Mutating a minibinder against a GDSL-like lipase

The starting design was a 68-residue minibinder with two helices and a short strand, set against a GDSL-like lipase/acylhydrolase family protein from Bacillota.

Target sequence: MMQLRTKTIVCFGDSNTWGYDAKTELRFDDQTRWTGLLATYLDSSYRVVEEGLSGRTSVCEDPLFEGLSGLSYLHPCLMSHSPLDLVIIMLGTNDTKARFGLTSYNIAQGIVRLAKKARGTVSGIGGRSPEVLVIAPPPIGEKYTKLQ

Starting binder: MIPGLFFLKYYLDLIDKMNISKEEKKKAKKEIEKRARDGLKKLFKKILEVLKGNGKSDEILIVALFKD

This is the structural model for those sequences.
Amino acid sequence: MMQLRTKTIVCFGDSNTWGYDAKTELRFDDQTRWTGLLATYLDSSYRVVEEGLSGRTSVCEDPLFEGLSGLSYLHPCLMSHSPLDLVIIMLGTNDTKARFGLTSYNIAQGIVRLAKKARGTVSGIGGRSPEVLVIAPPPIGEKYTKLQ
Amino acid sequence: MIPGLFFLKYYLDLIDKMNISKEEKKKAKKEIEKRARDGLKKLFKKILEVLKGNGKSDEILIVALFKD
């Protein structure tokens, strides 16, 4: 069955989503960063909206940098891009910074809280909420330990 | 086709610091890159599945990148 309307996906994330290239300190181009690859994979029946911000956390306000709490921005983000069909959340990496003092369980709690907020935000077509997909990035510290 | 993911740099840097041969480092880097490509293919298939309405709309879906 041919799709009759363009479906919208909001990719809500951090530097993994923005596409920070640590080698060049620039942004990966749209045929290298995962959101651009996704847009190519999905074709023109879909619109991929990029909402990656380097340093973004799930729920914590960062005392050193303004505007990094995902929880604080999620509502205006989703409403500004409404109507949307899917929000993809990939966060948690910056939540591990020592200044936040969070356990892995606390970080998981924050991500669940954020995902529930997304699910409860009426930003879809016809008074509906979008589908919510959470991407869990690999634990960087644990992988380093296992590779040693 | 190597995806531009920030955490991939951490794994590549770790390999460079290992006390192993240059050829073993090259093999390990190829394996990590393959895992990244495979993980994105799985993710993209799941995303398309959700968008076509094959997913369960009453639950929040969680996908782990680099999961075995």

The binder's first helix laid aromatic side chains against target loops around Tyr20 and Pro138. Its second helix covered a hydrophobic patch that included the target's Leu37, Leu38 and Tyr41, and its strand paired with the target's strand from Val132 to Ala136. All structures and binding outcomes here were computed, and none has been tested experimentally.

The first mutant, L14E+I47V, was predicted to outperform the starting design and became the current lead. In the binder's second helix, the smaller Val47 kept the target's Leu38 and Ile88 but let go of Leu133. Glu14, in the first helix, just reached the target's Lys143, perhaps adding some charge attraction. Either mutation could have supplied the gain.

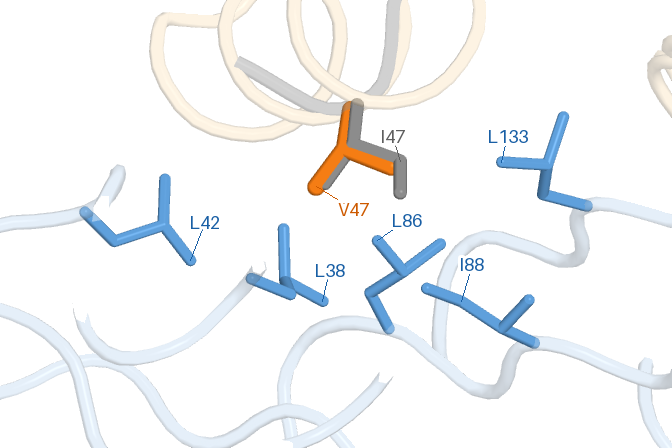
I47V beside the target's Leu38, Ile88 and Leu133, with the old side chain gray, the new one orange and target residues blue. Here and below, any dashes link polar atoms that lie close in one sampled model; the description keeps to bonds found in a majority of the models.

Applied to the current lead, G4A+F7N+N54K yielded a looser predicted binder. Ala4, in the opening loop, lost glycine's backbone hydrogen bond to the target's Thr32. In the first helix, small, polar Asn7 gave up phenylalanine's packing on the target's Pro138 and its backbone bond to Asn16. Position 54 had no steady contact either way.

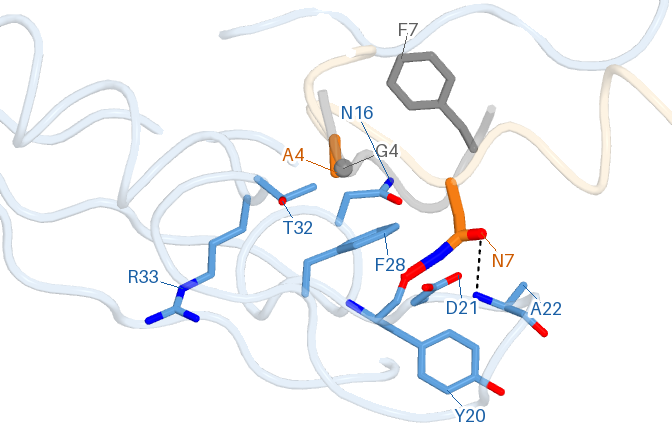
F7N and G4A near the target's Asn16, Phe28 and Thr32.

The G4S+F6S+R35K mutant was predicted to bind less strongly. Ser4 traded the bond to the target's Thr32 for contact with Phe28. Ser6 made hydrogen bonds but lost the broad packing of a ring across the target's Ser15, Asn16, Tyr20 and Ala22. Lys35 gained a bond to the backbone of the target's Leu147, apparently without compensating.

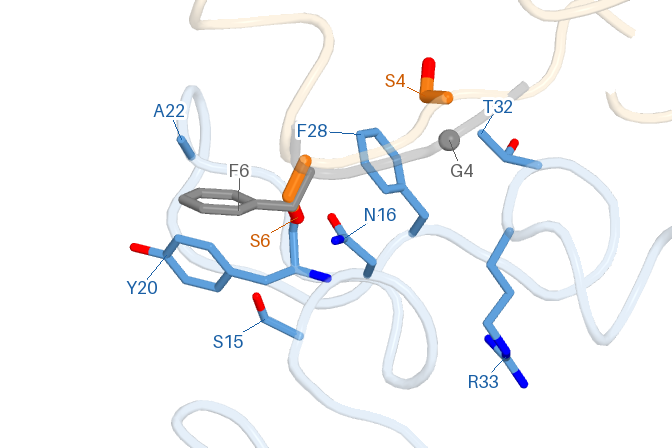
F6S and G4S with the target's Asn16, Tyr20, Phe28 and Thr32.

With L43R+L65K introduced, the computed verdict was a large impairment. Both mutations put charge against a hydrophobic surface, a likely reason the pose shifted. Arg43, in the second helix, lost the target's Trp34, while Lys65, just past the strand, lost both packing on Ile135 and backbone pairing with Ala136.

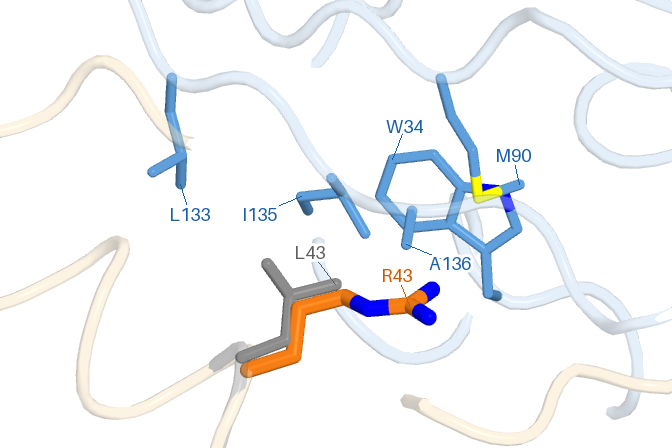
L43R beside the target's Trp34 and Ile135.

Relative to the current lead, G4W+Y11P was expected to bind worse. Bulky Trp4 lay against the target's Lys23 and no longer bonded to Thr32. Proline, which tends to disrupt helices, removed the binder's Tyr11 along with its packing on the target's Pro138 and Leu147 and its bond to the Pro139 backbone.

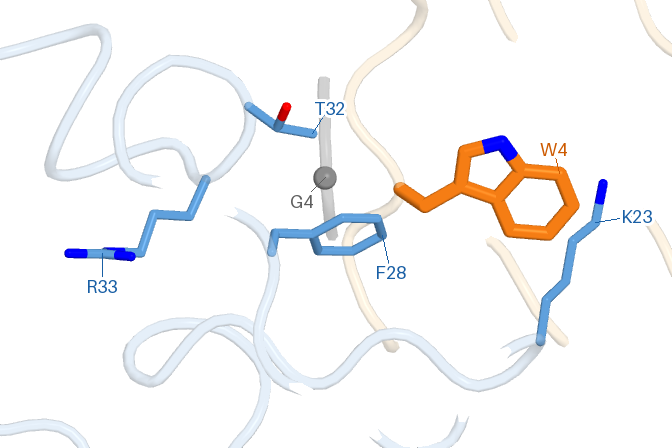
G4W near the target's Lys23 and Thr32.

L48F+I62H loosened predicted binding. Phe48, in the second helix, held the target's Tyr41 and Leu42 but not Tyr46, while His62, in the strand, picked up Val134. These modest contact changes did not clearly explain the decline.

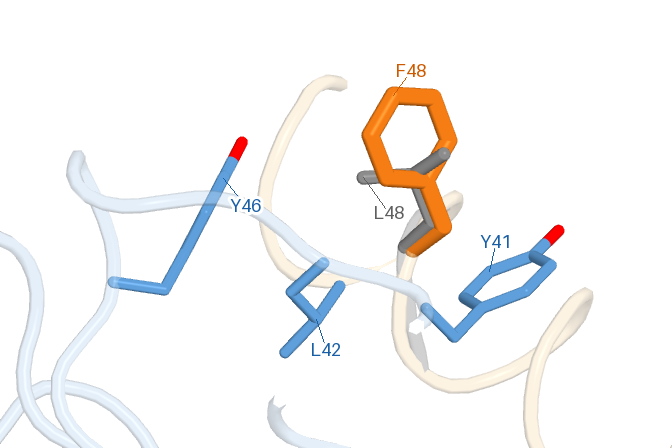
L48F with the target's Tyr41, Leu42 and Tyr46.

F7Y+S57T underperformed the current lead in the models. Tyr7 reached more of the target, including a hydrogen bond to Thr93, but lost the backbone bond to Asn16. Thr57 kept its loop's bond to the target's Arg119. Burying a hydroxyl may have cost more than the new contacts repaid.

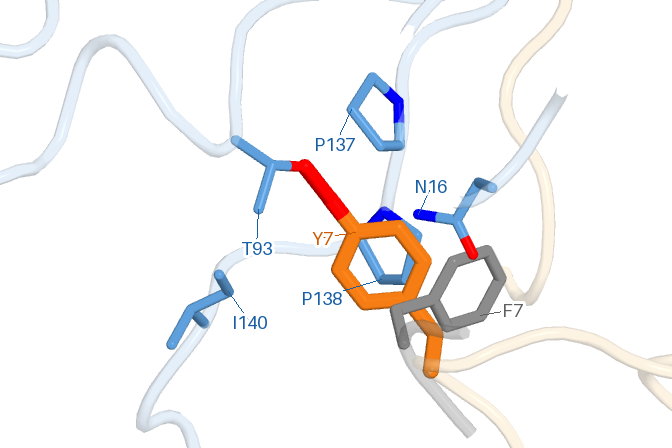
F7Y among the target's Asn16, Thr93, Pro137, Pro138 and Ile140.

F6S+N54K+L61Y yielded a predicted binder about equivalent to the current lead, which was retained. Ser6 bonded to the backbones of the target's Ser15 and Tyr20, Tyr61 preserved strand pairing while adding packing on Leu133, and Lys54 stayed clear. The binder could apparently spare its Phe6 ring here, hinting that G4S or R35K contributed to the earlier decline with F6S.

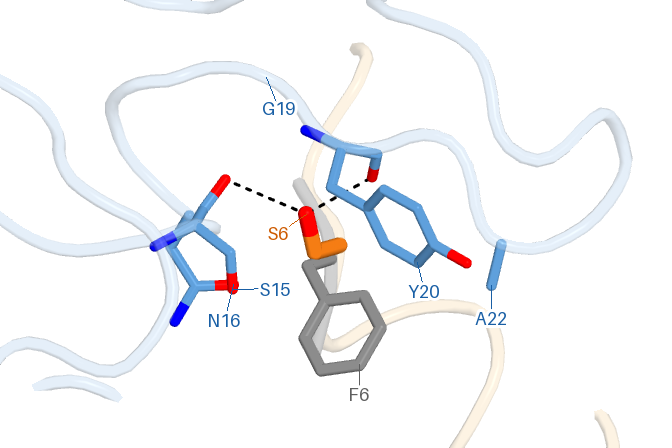
F6S beside the target's Ser15, Asn16 and Tyr20.

The L5F+L48I+A64D mutant was predicted to bind more strongly, and it became the current lead, with L14E and I47V still aboard. Phe5, in the opening loop, kept the target's Trp34 and extended to Met90, plausibly filling that hydrophobic space better. Ile48 held the target's Tyr41 and Leu42 while losing Tyr46, and Asp64, in the strand, settled against Ala136. No mutant separated their contributions.

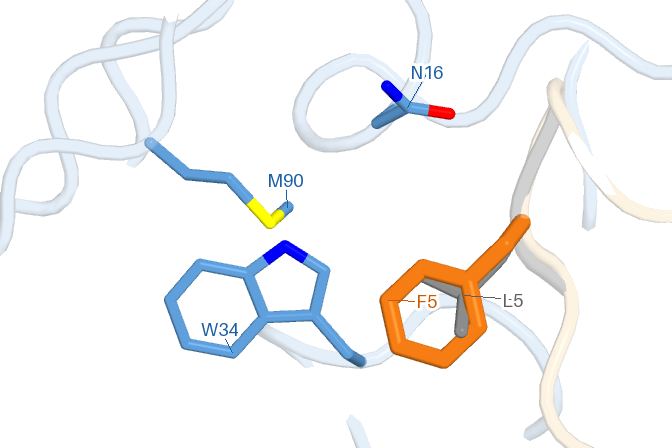
L5F with the target's Trp34 and Met90.

When F44W+K56E+E59A was introduced, predicted binding suffered badly and the pose shifted. Phe44, in the second helix, had covered the target's Leu37, Leu38 and Tyr41. The larger tryptophan left both leucines for Tyr41 and Leu42, suggesting a poor fit. Binder loop positions 56 and 59 had only grazed the target.

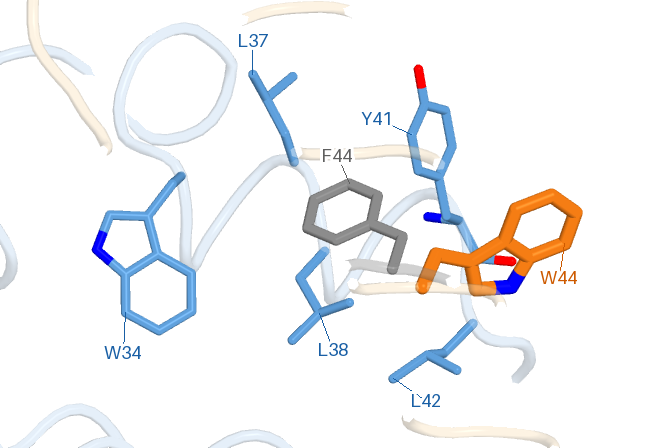
F44W beside the target's Leu37, Leu38, Tyr41 and Leu42.

Relative to the current lead, A28F+E59K+L65Y was expected to bind about the same and was not kept. Tyr65 preserved leucine's packing on the target's Ile135 and Pro138 and its backbone bond to Ala136, so a ring seemed acceptable where lysine had lost contact. Phe28 of the binder lost alanine's contact with the target's Tyr144, and Lys59 made no steady contact.

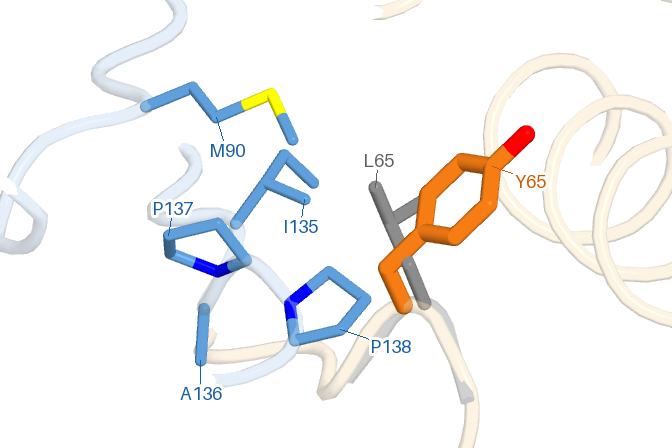
L65Y with the target's Ile135, Ala136 and Pro138.

F7N+L61Y made a far looser predicted binder. Asn7 kept a backbone bond to the target's Asn16 but lost packing there and on Pro137 and Pro138, and the binder's neighboring Phe6 lost contacts too. Tyr61 added contacts along the target's strand and had been tolerated earlier, making F7N the likelier cause.

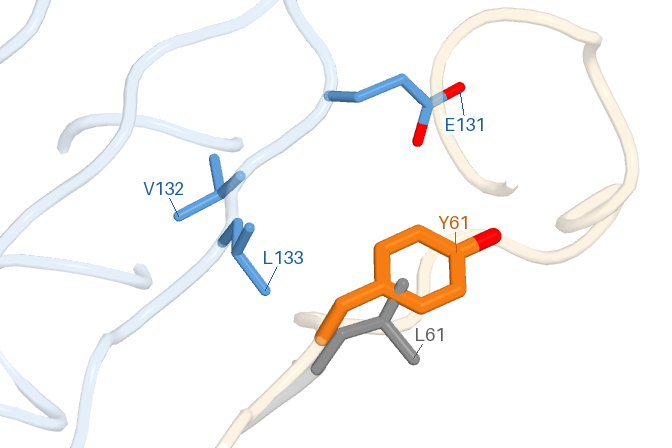
L61Y beside the target's Val132 and Leu133.

E31A+F44V+I48M was computed to fall far short of the current lead. Val44 kept only the target's Tyr41, apparently too short to cover Leu37 and Leu38, and Met48 kept only Leu42. Together they thinned the second helix's hydrophobic face, while Ala31 lost just a faint contact with the target's Tyr144.

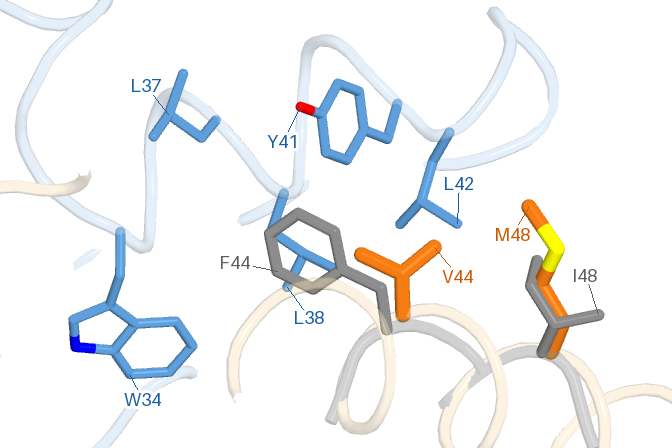
F44V and I48M near the target's Leu37, Leu38, Tyr41 and Leu42.

Applied to the current lead, G4S+K46G yielded a much looser predicted binder. Ser4 bonded to the backbones of the target's Thr32 and Arg33, though glycine's backbone-to-backbone bond was gone. Gly46 gave up lysine's packing on the target's Leu133 and may also have destabilized the second helix, since glycine favors flexibility.

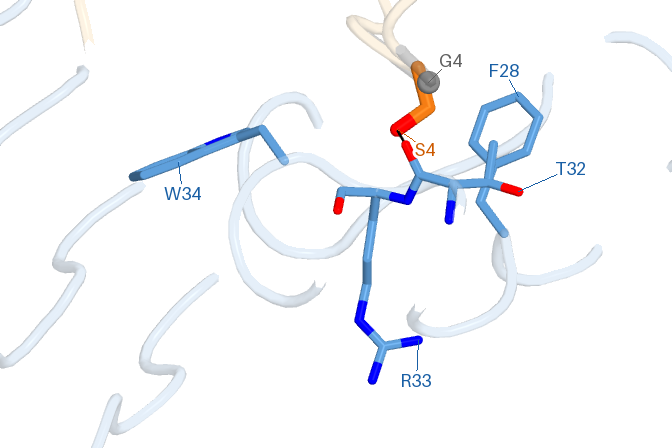
G4S with the target's Phe28, Thr32 and Arg33.

The P3F+K9F+I32P mutant was predicted to bind far less strongly. The pose shifted, with Phe9 lying on the target's Phe28 and Thr32 where lysine had met Ala22 and Lys23, and Phe3 finding no steady partner. Pro32 lost isoleucine's contact with the target's Tyr144 and may have kinked the second helix.

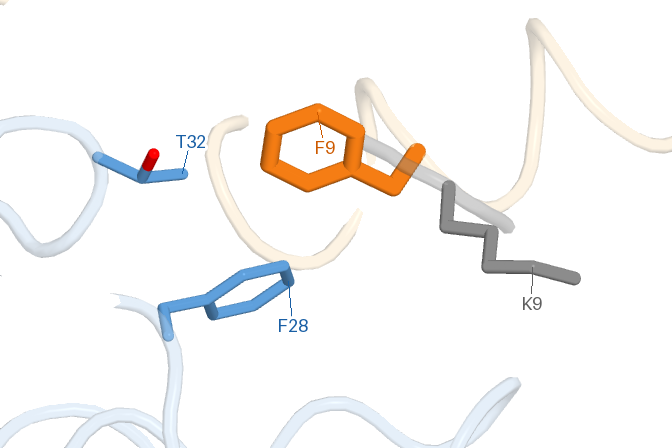
K9F near the target's Phe28 and Thr32, with the old binder laid onto the new pose.

With K9I+Y10F introduced, the computed verdict was little change, and the current lead stayed. In the first helix, Ile9 swapped the target's Ala22 and Lys23 for Phe28. Phe10, lacking a hydroxyl, lost bonds to the backbones of the target's Gly141 and Glu142, along with its packing. Those contacts seemed dispensable, unless Ile9 compensated.

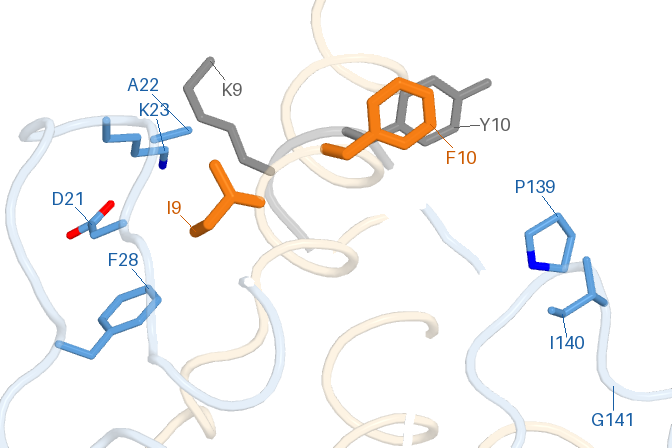
Y10F and K9I near the target's Ala22, Lys23, Phe28, Ile140 and Gly141.

Relative to the current lead, F7M+L12F+E31Q was predicted to bind worse. Met7 held the target's Asn16 but not Pro137 or Pro138, suggesting that a flexible chain could not replace a flat ring against the prolines. Neither Phe12 nor Gln31 steadily touched the target.

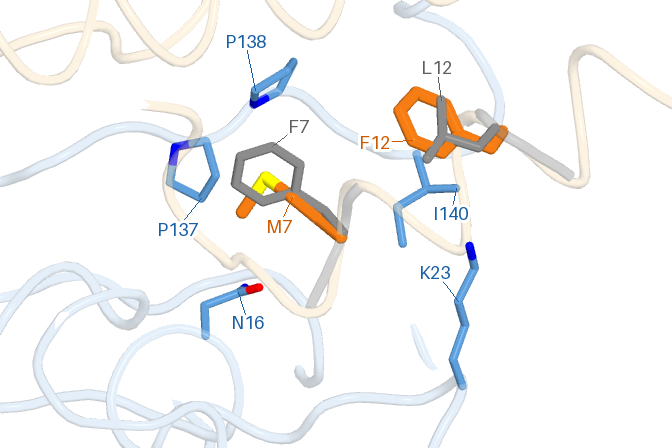
F7M and L12F near the target's Asn16, Lys23, Pro137 and Pro138.

A28Q+I48K+D58S was expected to loosen binding a great deal. Lys48 still lay on the target's Tyr41 and Leu42, but brought a charge to a hydrophobic patch, which may have been costly. Gln28 lost contact with the target's Tyr144, and Ser58, like the aspartate before it, only brushed Arg119.

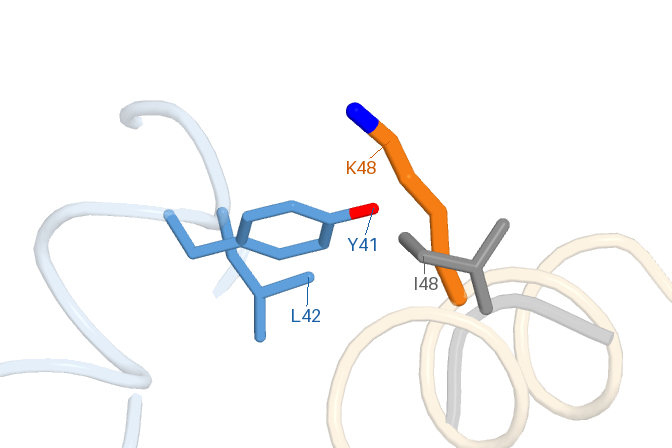
I48K against the target's Tyr41 and Leu42.

I15T+F44Y was predicted to underperform the current lead. Thr15, in the first helix, lost isoleucine's packing on the target's Tyr144. Tyr44 gained the target's Leu42 but lost Leu37, as tryptophan and valine had, suggesting that phenylalanine fitted this spot especially well.

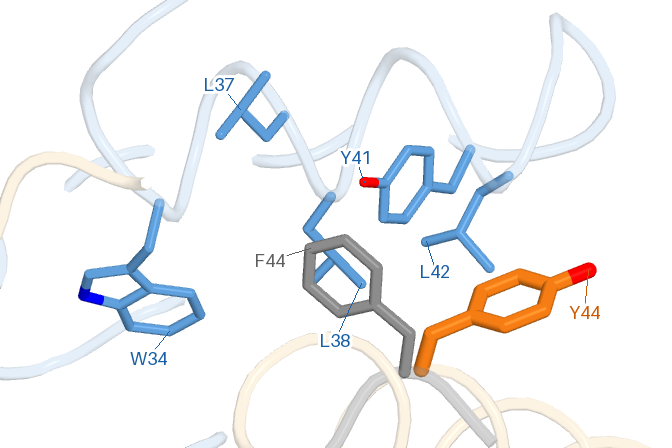
F44Y with the target's Leu37, Leu38, Tyr41 and Leu42.

The best design overall carried L5F+L14E+I47V+L48I+A64D. It was predicted to bind far better than the starting design, with a confidently modeled interface.

Final binder: MIPGFFFLKYYLDEIDKMNISKEEKKKAKKEIEKRARDGLKKLFKKVIEVLKGNGKSDEILIVDLFKD

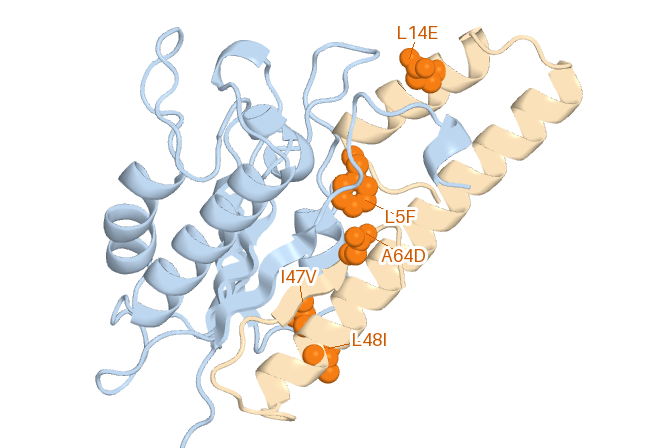
The final complex, with the target pale blue, the binder pale orange and side chains that differ from the start as orange spheres.

Because mutations always came in groups, the lessons for single positions remained inferences. At the binder's front end, the predictions favored Gly4 for its backbone bond to the target's Thr32, a large hydrophobic residue at 5 against Trp34 and Met90, Phe7 against Asn16 and the Pro137 and Pro138 pair, and Tyr11 alongside. In the second helix, they favored Leu43 on the target's Trp34 and Ile135, Phe44 across Leu37, Leu38 and Tyr41, and branched aliphatic side chains at 47 and 48. The binder's strand was best kept paired with the target's Val134 and Ala136, followed by leucine or tyrosine at 65.

Binder positions 6, 9 and 10 looked more forgiving. The predictions disfavored replacing the binder's Gly4, Phe7 or Phe44, placing charge at 43, 48 or 65, and putting proline or glycine into the helices, even when a mutant gained contacts elsewhere.